# Nanobody variants against maleate cis-trans isomerase

The target was maleate cis-trans isomerase from a Deltaproteobacteria bacterium.

Target sequence: MKLIGLISPNLSEDTLVDVYKILPEGIRIEGRALQVGTYTDSEFHRVEQSFADIVRDLARHPLDFLMVTGELFLSYKGPGSDRQVLELVKRMTPVPASTVLTAVVNGLRALGTRRVVMASPFPEDQDARLMRFLAHEGIEVVAHRCLGYENSTVIWTLPPETAYELASPLLREHPEVDGLYMPCNKWRTLSVIDRIEREFGKPVVTNTQAWVWEALRGMGMAKPILGYGRLLSSLKGMD

Starting nanobody, numbered sequentially along the chain: QVQLQESGGGLVQAGGSLRLSCAASGNTRSIKHMGWYRQAPGKEREFVAAINSNGGTDYADSVKGRFTISRDNAKNTVYLQMNSLKPEDTAVYYCASSPSNYWGQGTQVTVSS

Folding the sequences together gives this model.
């Protein structure tokens, strides 16, 4: 059995349901929530103060990998702040670790995508920060659409069709882009990835898809996973 | 409880090599990952290298290509081969294990210019 430590801004059954739809058998999650309220700098600063204690608590478990999600928390201090978070984790434990932002960038690069459209549930100011982070990593967001939700509580109740309906016009309007990025672990995007890829012929990267892909690679468990897009089907096993 | 004991530190000229060892004892079957850290005077302890139970490795950017971590599971020992040493590598080197983050007492490495 393998155990992933998962630190997330907010953690609920719907988050885990989607993760377990794509995880291979024999992998379990030990999760911790940062308990982010609204998407504000004061909330991100508040949860940052407890982050090290949460890592220390998780590291008491026999983790095979530690994943930090929360792209808004990870990037609120500007480009490079996600790396500072990962460096802190690495100072505290020898457990292999990554962040969802590292995973998304690695996933986009692995699929050869440099120019994307972005569909998100976030407010404009948060999307602007994400776009600035991606630009610093060499990923251009050519256009974006967002839903303006200031917290995750409502986002998980949105049907997957909401994500498809937001993303489809972007892809039609921008045939020149290499792919689509859809952030947020609480946004139900997983079930529409294959449909979007088939319809538009372009790869889709989501937060949940990417961090699972990253963790499986980091644990040496990289076997193709079908039904959830090119990134997960591109996984190659060590056997 | 796990006890970790480092050895192999010392004084070496820049460009030289050292090999550190960390022997684990106690409840060693609970150990999944082992790693090396270092702390120079007046600085925070920093990550150097780690090796997981499957043999996968990770390195700090500052040591990639120069340092190699390896593990002998039968002896419950992890090694750090340090090549092309620089004065900046001067530090106390600590071994760590997971879970529960046990730490050794450290071994001094001094690289003279």
């Amino acid at each position: 059995m393998k155990l992933i430590g998962l630190i997330s801004p907010n953690l609920s059954e719907d988050t885990l349901v989607d993760v377990y739809k794509i995880l291979p058998e024999g992998i379990r999650i030990e999760g911790r929530a940062l308990q982010v309220g609204t998407y504000t700098d004061s909330e991100f600063h508040r949860v940052e103060q407890s982050f090290a204690d949460i890592v220390r608590d998780l590291a008491r478990h026999p983790l095979d990998f530690l994943m930090v999600t929360g792209e808004l928390f990870l990037s609120y201090k500007g480009p490079g702040s996600d790396r500072q978070v990962l460096e802190l984790v690495k100072r505290m434990t020898p457990v292999p670790a990554s962040t969802v932002l590292t995973a998304v960038v690695n996933g986009l690069r692995a699929l050869g995508t440099r120019r994307v459209v972005m569909a998100s549930p976030f407010p404009e100011d948060q999307d602007a920060r994400l776009m600035r982070f991606l630009a610093h990593e060499g990923i251009e967001v050519v256009a974006h659409r967002c839903l303006g939700y200031e917290n995750s509580t409502v986002i998980w109740t949105l049907p997957p069709e909401t994500a498809y309906e937001l993303a489809s016009p972007l892809l039609r309007e921008h045939p020149e882009v290499d792919g689509l990025y859809m952030p947020c672990n609480k946004w139900r995007t997983l079930s529409v990835i294959d449909r979007i890829e088939r319809e538009f012929g372009k790869p889709v990267v989501t937060n949940t898809q990417a961090w699972v892909w990253e963790a499986l690679r980091g644990m040496g468990m990289a076997k193709p996973i079908l039904g959830y897009g090119r990134l997960l089907s591109s996984l190659k096993g060590m056997d | 409880q796990v006890q970790l004991q480092e050895s192999g530190g010392g004084l070496v000229q820049a460009g030289g090599s050292l090999r550190l060892s960390c022997a684990a004892s106690g409840n060693t079957r609970s150990i999944k990952h082992m790693g090396w850290y270092r702390q120079a005077p007046g600085k925070e302890r920093e990550f150097v290298a780690a090796i997981n139970s499957n043999g996968g490795t990770d390195y700090a950017d500052s040591v990639k290509g120069r340092f190699t971590i390896s593990r002998d599971n039968a002896k419950n020992t992890v090694y750090l081969q340090m090549n092309s040493l620089k004065p900046e590598d001067t530090a106390v080197y600590y071994c760590a294990s997971s879970p529960s983050n046990y730490w050794g007492q450290g071994t001094q490495v001094t690289v003279s210019s």

Nothing was tested in an assay, so all structures and binding effects are computed predictions.

## K32S + P99S

The binder received K32S + P99S, and the predicted outcome was a large decline in binding. K32 in CDR1 had rested against target P62 and formed a salt bridge with target D64, while P99 in CDR3 had lain against target H61 and P62. With both replaced, the binder could not be placed reliably. Serine offers neither lysine's charge nor proline's rigidity, and either loss could have been responsible.

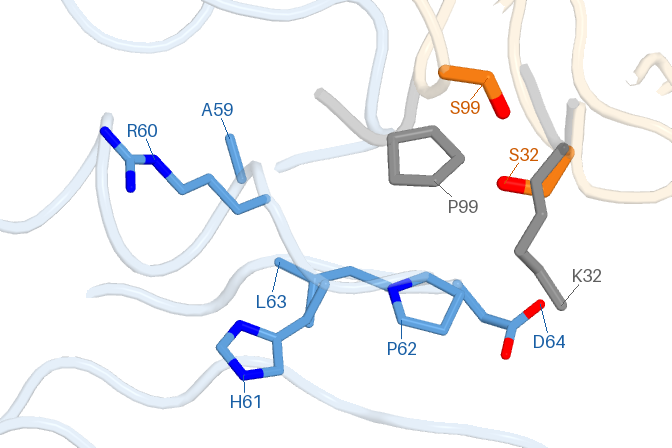
K32S + P99S laid onto the parent's pose near target H61, P62 and D64, with old side chains gray, new ones orange and target residues blue. The close-ups each come from a single predicted structure, whose polar contacts are dashed; the description keeps to bonds found in a majority of the models.

## M34V

The modeled complex suggested that M34V tightened binding. This CDR1 position only grazed target P94 before and after, so the contacts did not explain the gain. Residue 34 usually faces a nanobody's core, where valine may have supported the loop better. M34V entered the parent sequence.

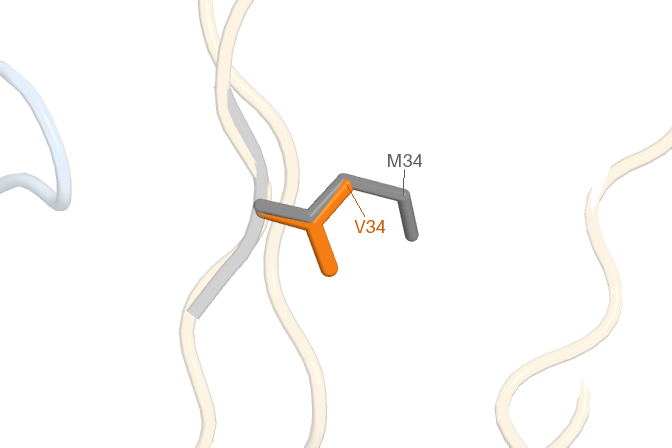
M34V, with no target residue close enough to be drawn.

## N101I

N101I was predicted to weaken binding sharply. N101 in CDR3 had hydrogen-bonded to the backbone of target M92, at the end of a helix. Isoleucine's side chain cannot make that bond, which may be why no dependable binding arrangement emerged. The parent kept N101.

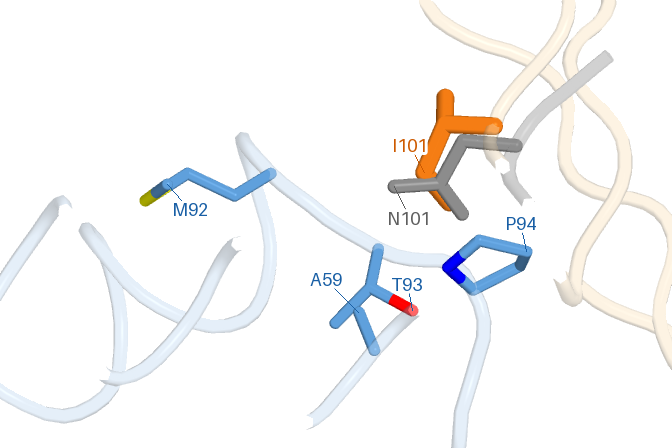
N101I near target A59, M92, T93 and P94.

## A50V

By prediction, A50V made the binder less potent at binding than the parent sequence. Both side chains at this CDR2 position sat against target P94, and the variant also showed a salt bridge from framework E44 to target R91. These contacts did not account for the decline, though branched valine may have crowded the proline. The change was dropped.

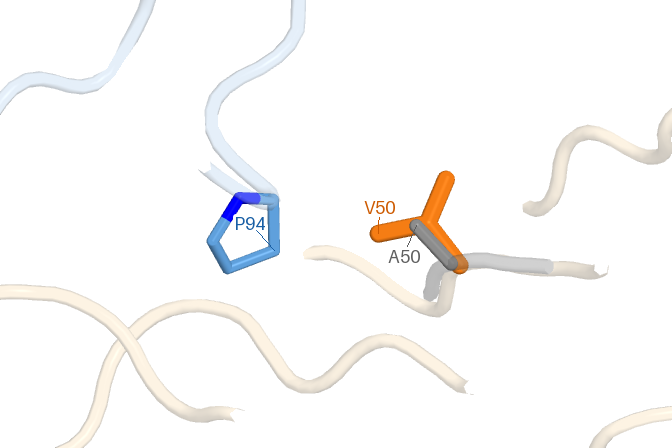
A50V beside target P94.

## G35L + S98V

G35L + S98V was introduced, and predicted binding fell steeply. G35 in CDR1 had only brushed target P94, while S98 in CDR3 had pressed against it. The variant found no convincing placement. Two larger side chains may have left too little room for the proline, although their effects could not be separated. Neither was kept.

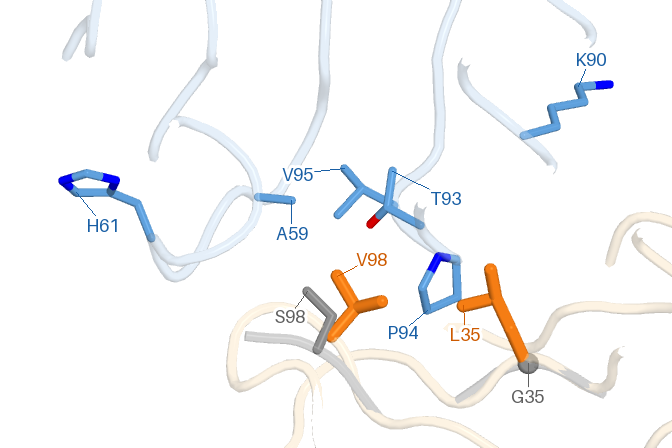
G35L + S98V laid onto the parent's pose near target T93, P94 and V95.

## D58R + S100G

Modeling suggested that D58R + S100G tightened binding considerably. D58 in CDR2 had formed a salt bridge with target K90. Arginine instead hydrogen-bonded to the backbone of target P94 and lay against target P96, a pairing suited to its polar tip and long stem. In CDR3, G100 preserved serine's backbone-to-backbone hydrogen bond with target A59, which needs no side chain.

In the framework, F47 lost contact with target K90, while E44 gained the salt bridge to target R91, seen in the starting design but not in the parent. Neither change was tested alone, so they shared the credit, and both joined the parent sequence.

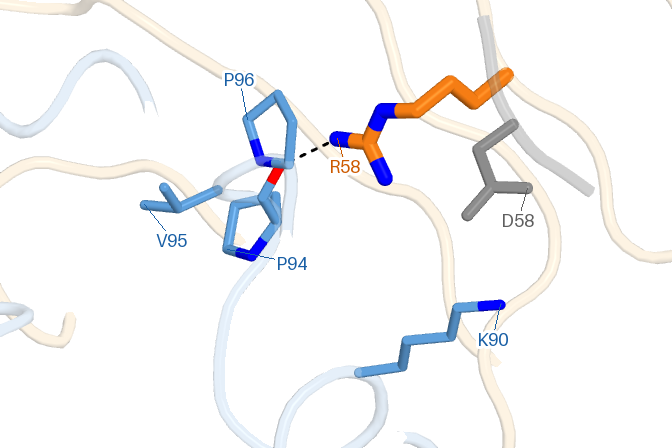
D58R near target K90, P94, V95 and P96.

## P99W + G100K

P99W + G100K greatly weakened predicted binding. In the parent's CDR3, P99 had met target H61 and P62, and G100 had bonded to the backbone of target A59. The variant had no well-defined position on the target. Such a close backbone approach may not accommodate bulky neighbors, and lysine also added positive charge near target R60. The pair was discarded.

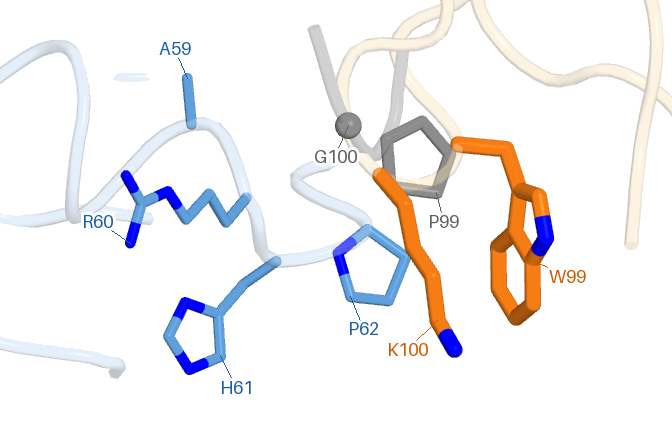
P99W + G100K near target A59, R60, H61 and P62.

## H33R + G100N

H33R + G100N was expected to leave the binder far less potent at binding. H33 in CDR1 had hydrogen-bonded to the backbone of target L63 while resting on target P94, V95 and P96, and G100 had held the bond to target A59. The model could not settle on a complex. Arginine may have been a poor substitute for the compact ring, but asparagine could also have contributed. The parent stood.

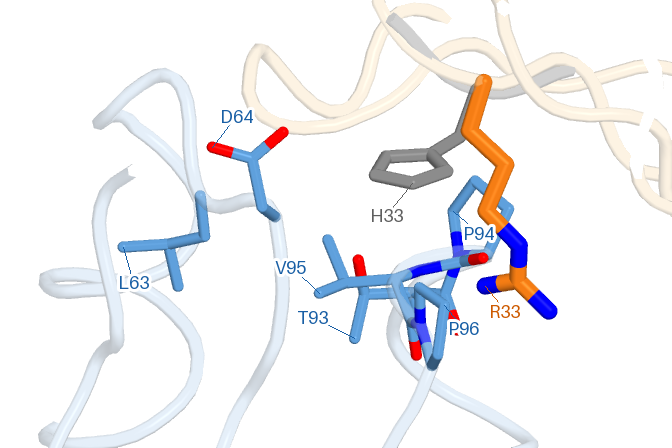
H33R laid onto the parent's pose near target L63 and P94 to P96.

## A50S + S98G

With A50S + S98G, the predicted outcome was a large decline. A50 in CDR2, by now only lightly touching target P94, gave way to a serine with no consistent contact. In CDR3, glycine merely skimmed target P94 and P96, where S98 had sat firmly against P94.

Binder Y37 and A96 gained contact with target P94, but Y37 left target R91 and binder R58 lost its backbone hydrogen bond. The interface seemed to have shifted around the proline, and neither change was retained.

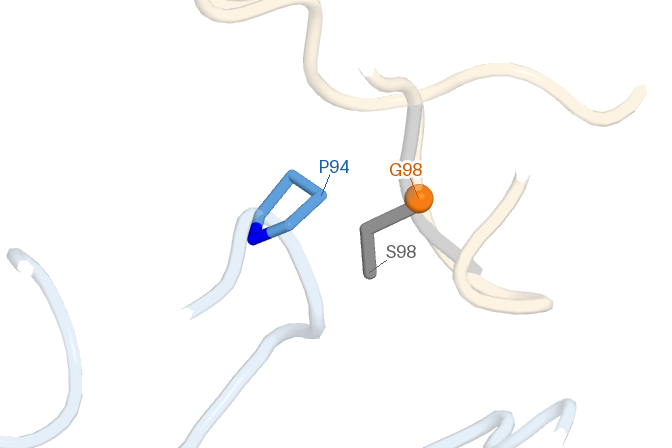
S98G near target P94, with the parent laid onto the variant's pose.

## H33L

The model indicated that H33L loosened binding greatly, leaving no trustworthy placement. Leucine could in principle cover target P94, V95 and P96, but it lacks histidine's flat ring and cannot make a side-chain hydrogen bond to target L63. This lone change suggested that hydrophobicity was not enough here, and H33 stayed.

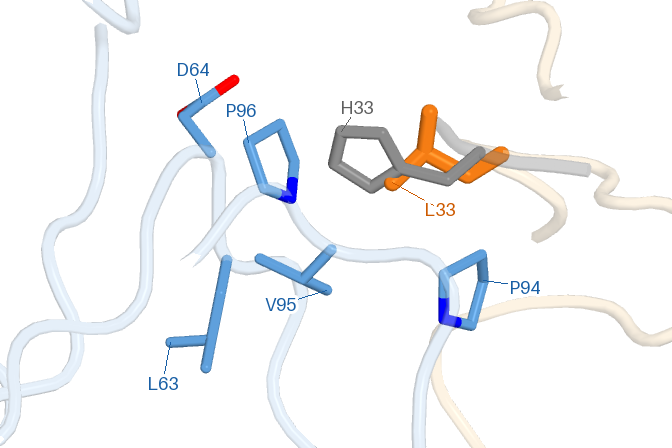
H33L near target L63, D64 and P94 to P96.

## S98D

S98D was predicted to weaken binding severely. Serine had contacted target P94, whereas aspartate touched both P94 and V95 and hydrogen-bonded to target T93. The added contacts did not explain the loss. Burying a negative charge against this largely nonpolar loop may have cost more than the bond returned. The parent kept S98.

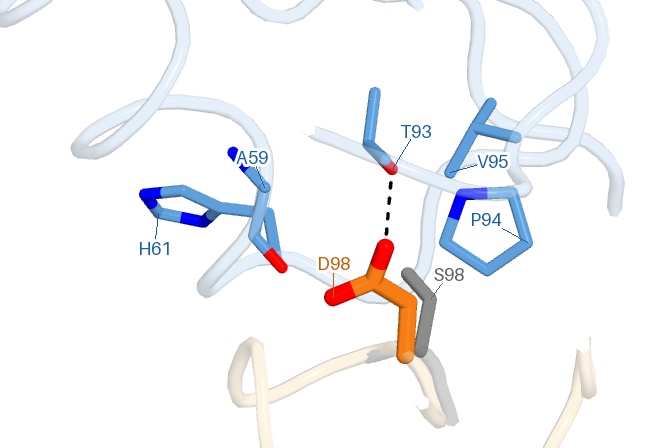
S98D near target T93, P94 and V95.

## N52S

N52S appeared in the model to make the binder more potent at binding. N52 in CDR2 had made no lasting target contact, and serine only just reached target P96. So faint a contact explained little, though the smaller residue may have let the loop settle more comfortably. N52S was added to the parent sequence.

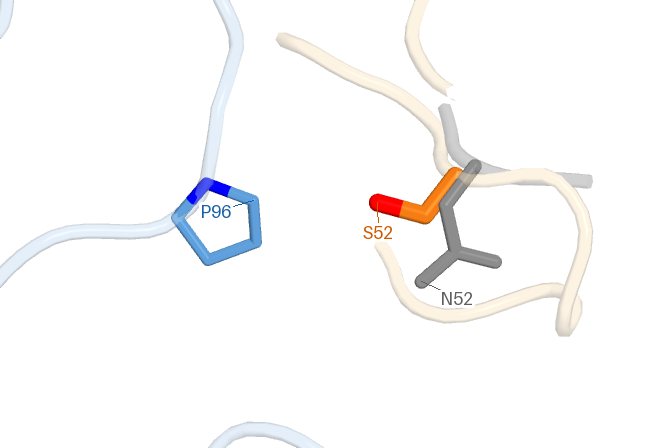
N52S near target P96.

## H33G + R58S

H33G + R58S was made next, and predicted binding dropped sharply, with no reliable complex. H33 in CDR1 and R58 in CDR2 had both leaned on target P96 and hydrogen-bonded to the target backbone, at L63 and P94 respectively. Glycine and serine were probably too small to replace them, though the loss could not be assigned to either alone. Both were rejected.

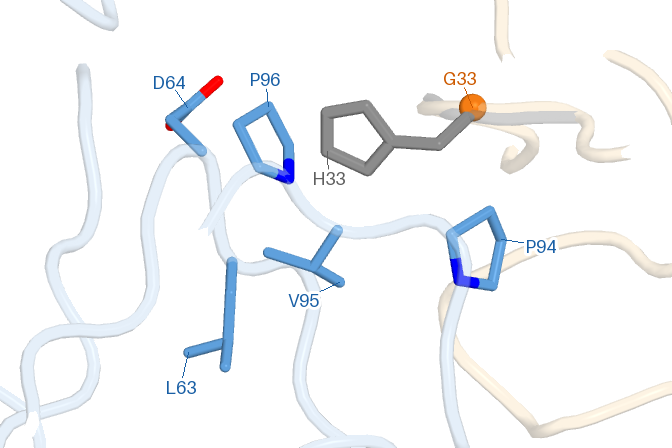
H33G laid onto the parent's pose near target L63 and P94 to P96.

## A96P

The modeled complex suggested that A96P, at the base of the binder's CDR3, loosened binding. Alanine and proline both made only marginal contact with target P94, so the interface offered no explanation. Proline lacks a backbone NH and may have disturbed the strand leading into the loop. Binder A96 was kept.

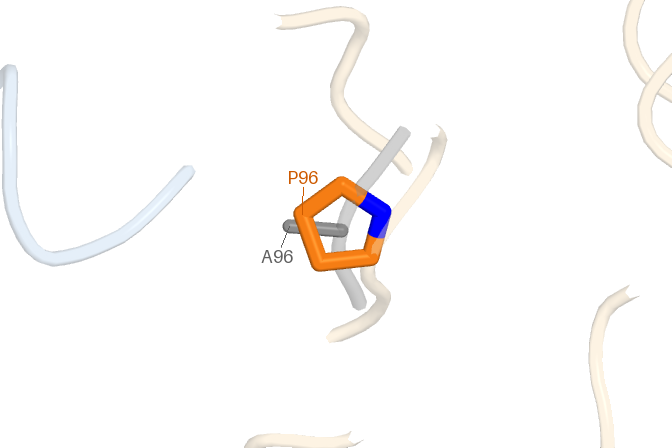
A96P, with no target residue close enough to be drawn.

## K32M + R58N

K32M + R58N markedly weakened predicted binding, and the binder's placement became uncertain. Methionine might still cover target P62, but could not replace K32's salt bridge to target D64. Asparagine probably lacked R58's reach to target P94 and P96. Either change could have driven the loss, and neither was carried forward.

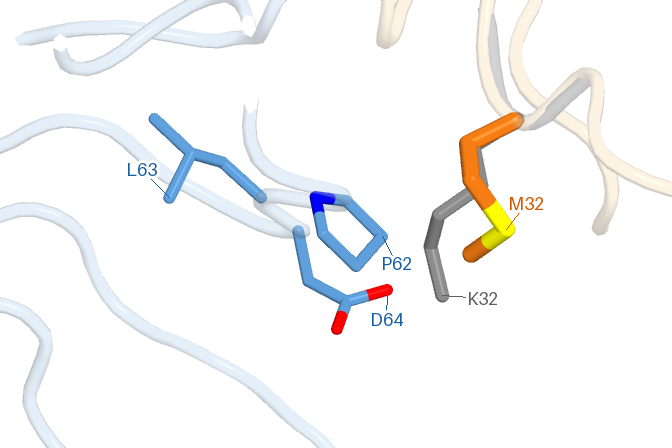
K32M laid onto the parent's pose near target P62, L63 and D64.

## S97P

S97P was predicted to render the binder less potent at binding. Both residues at this CDR3 position just skirted target P94. Binder A50 gained contact with target P94, and binder N101 with target R56, but these additions did not explain the decline. Proline may have constrained CDR3 in a less suitable shape. The change was not adopted.

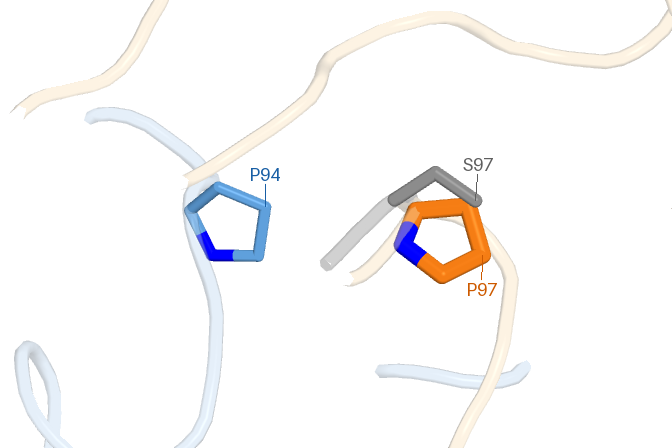
S97P near target P94.

## Final design

The best design carried M34V + N52S + D58R + S100G. It was predicted to bind far better than the starting nanobody, and its interface was modeled with confidence.

Final sequence: QVQLQESGGGLVQAGGSLRLSCAASGNTRSIKHVGWYRQAPGKEREFVAAISSNGGTRYADSVKGRFTISRDNAKNTVYLQMNSLKPEDTAVYYCASSPGNYWGQGTQVTVSS

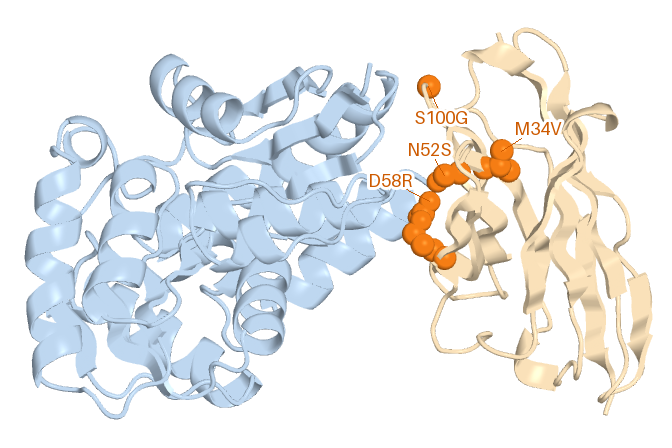
The final complex, with the target pale blue, the binder pale orange and side chains that differ from the start as orange spheres.

## What the predictions favored

The predictions favored a binder that gripped two target loops, H61 to D64 and T93 to P96, largely through backbone hydrogen bonds and proline contacts. Binder H33 bridged both loops with a ring able to hydrogen-bond. K32 supplied a positive charge for target D64, P99 a rigid surface against H61 and P62, and G100 a close backbone approach to A59. Long, polar R58 reached target P94 and P96. The preferences at binder positions 32, 58, 99 and 100 rested only on paired changes.

In the framework, Y37 bonded to the backbone of target K90 and T93, and acidic E44 paired with target R91, although neither was varied. Around target P94, the models favored small, uncharged binder residues, namely A50, S98 and, less directly tested, G35. V34 and S52 helped despite little contact.

The predictions argued against leucine at binder position 33, aspartate at 98, isoleucine in place of polar N101, proline at 96 or 97, and extra bulk around target P94. More contacts did not by themselves mean better predicted binding.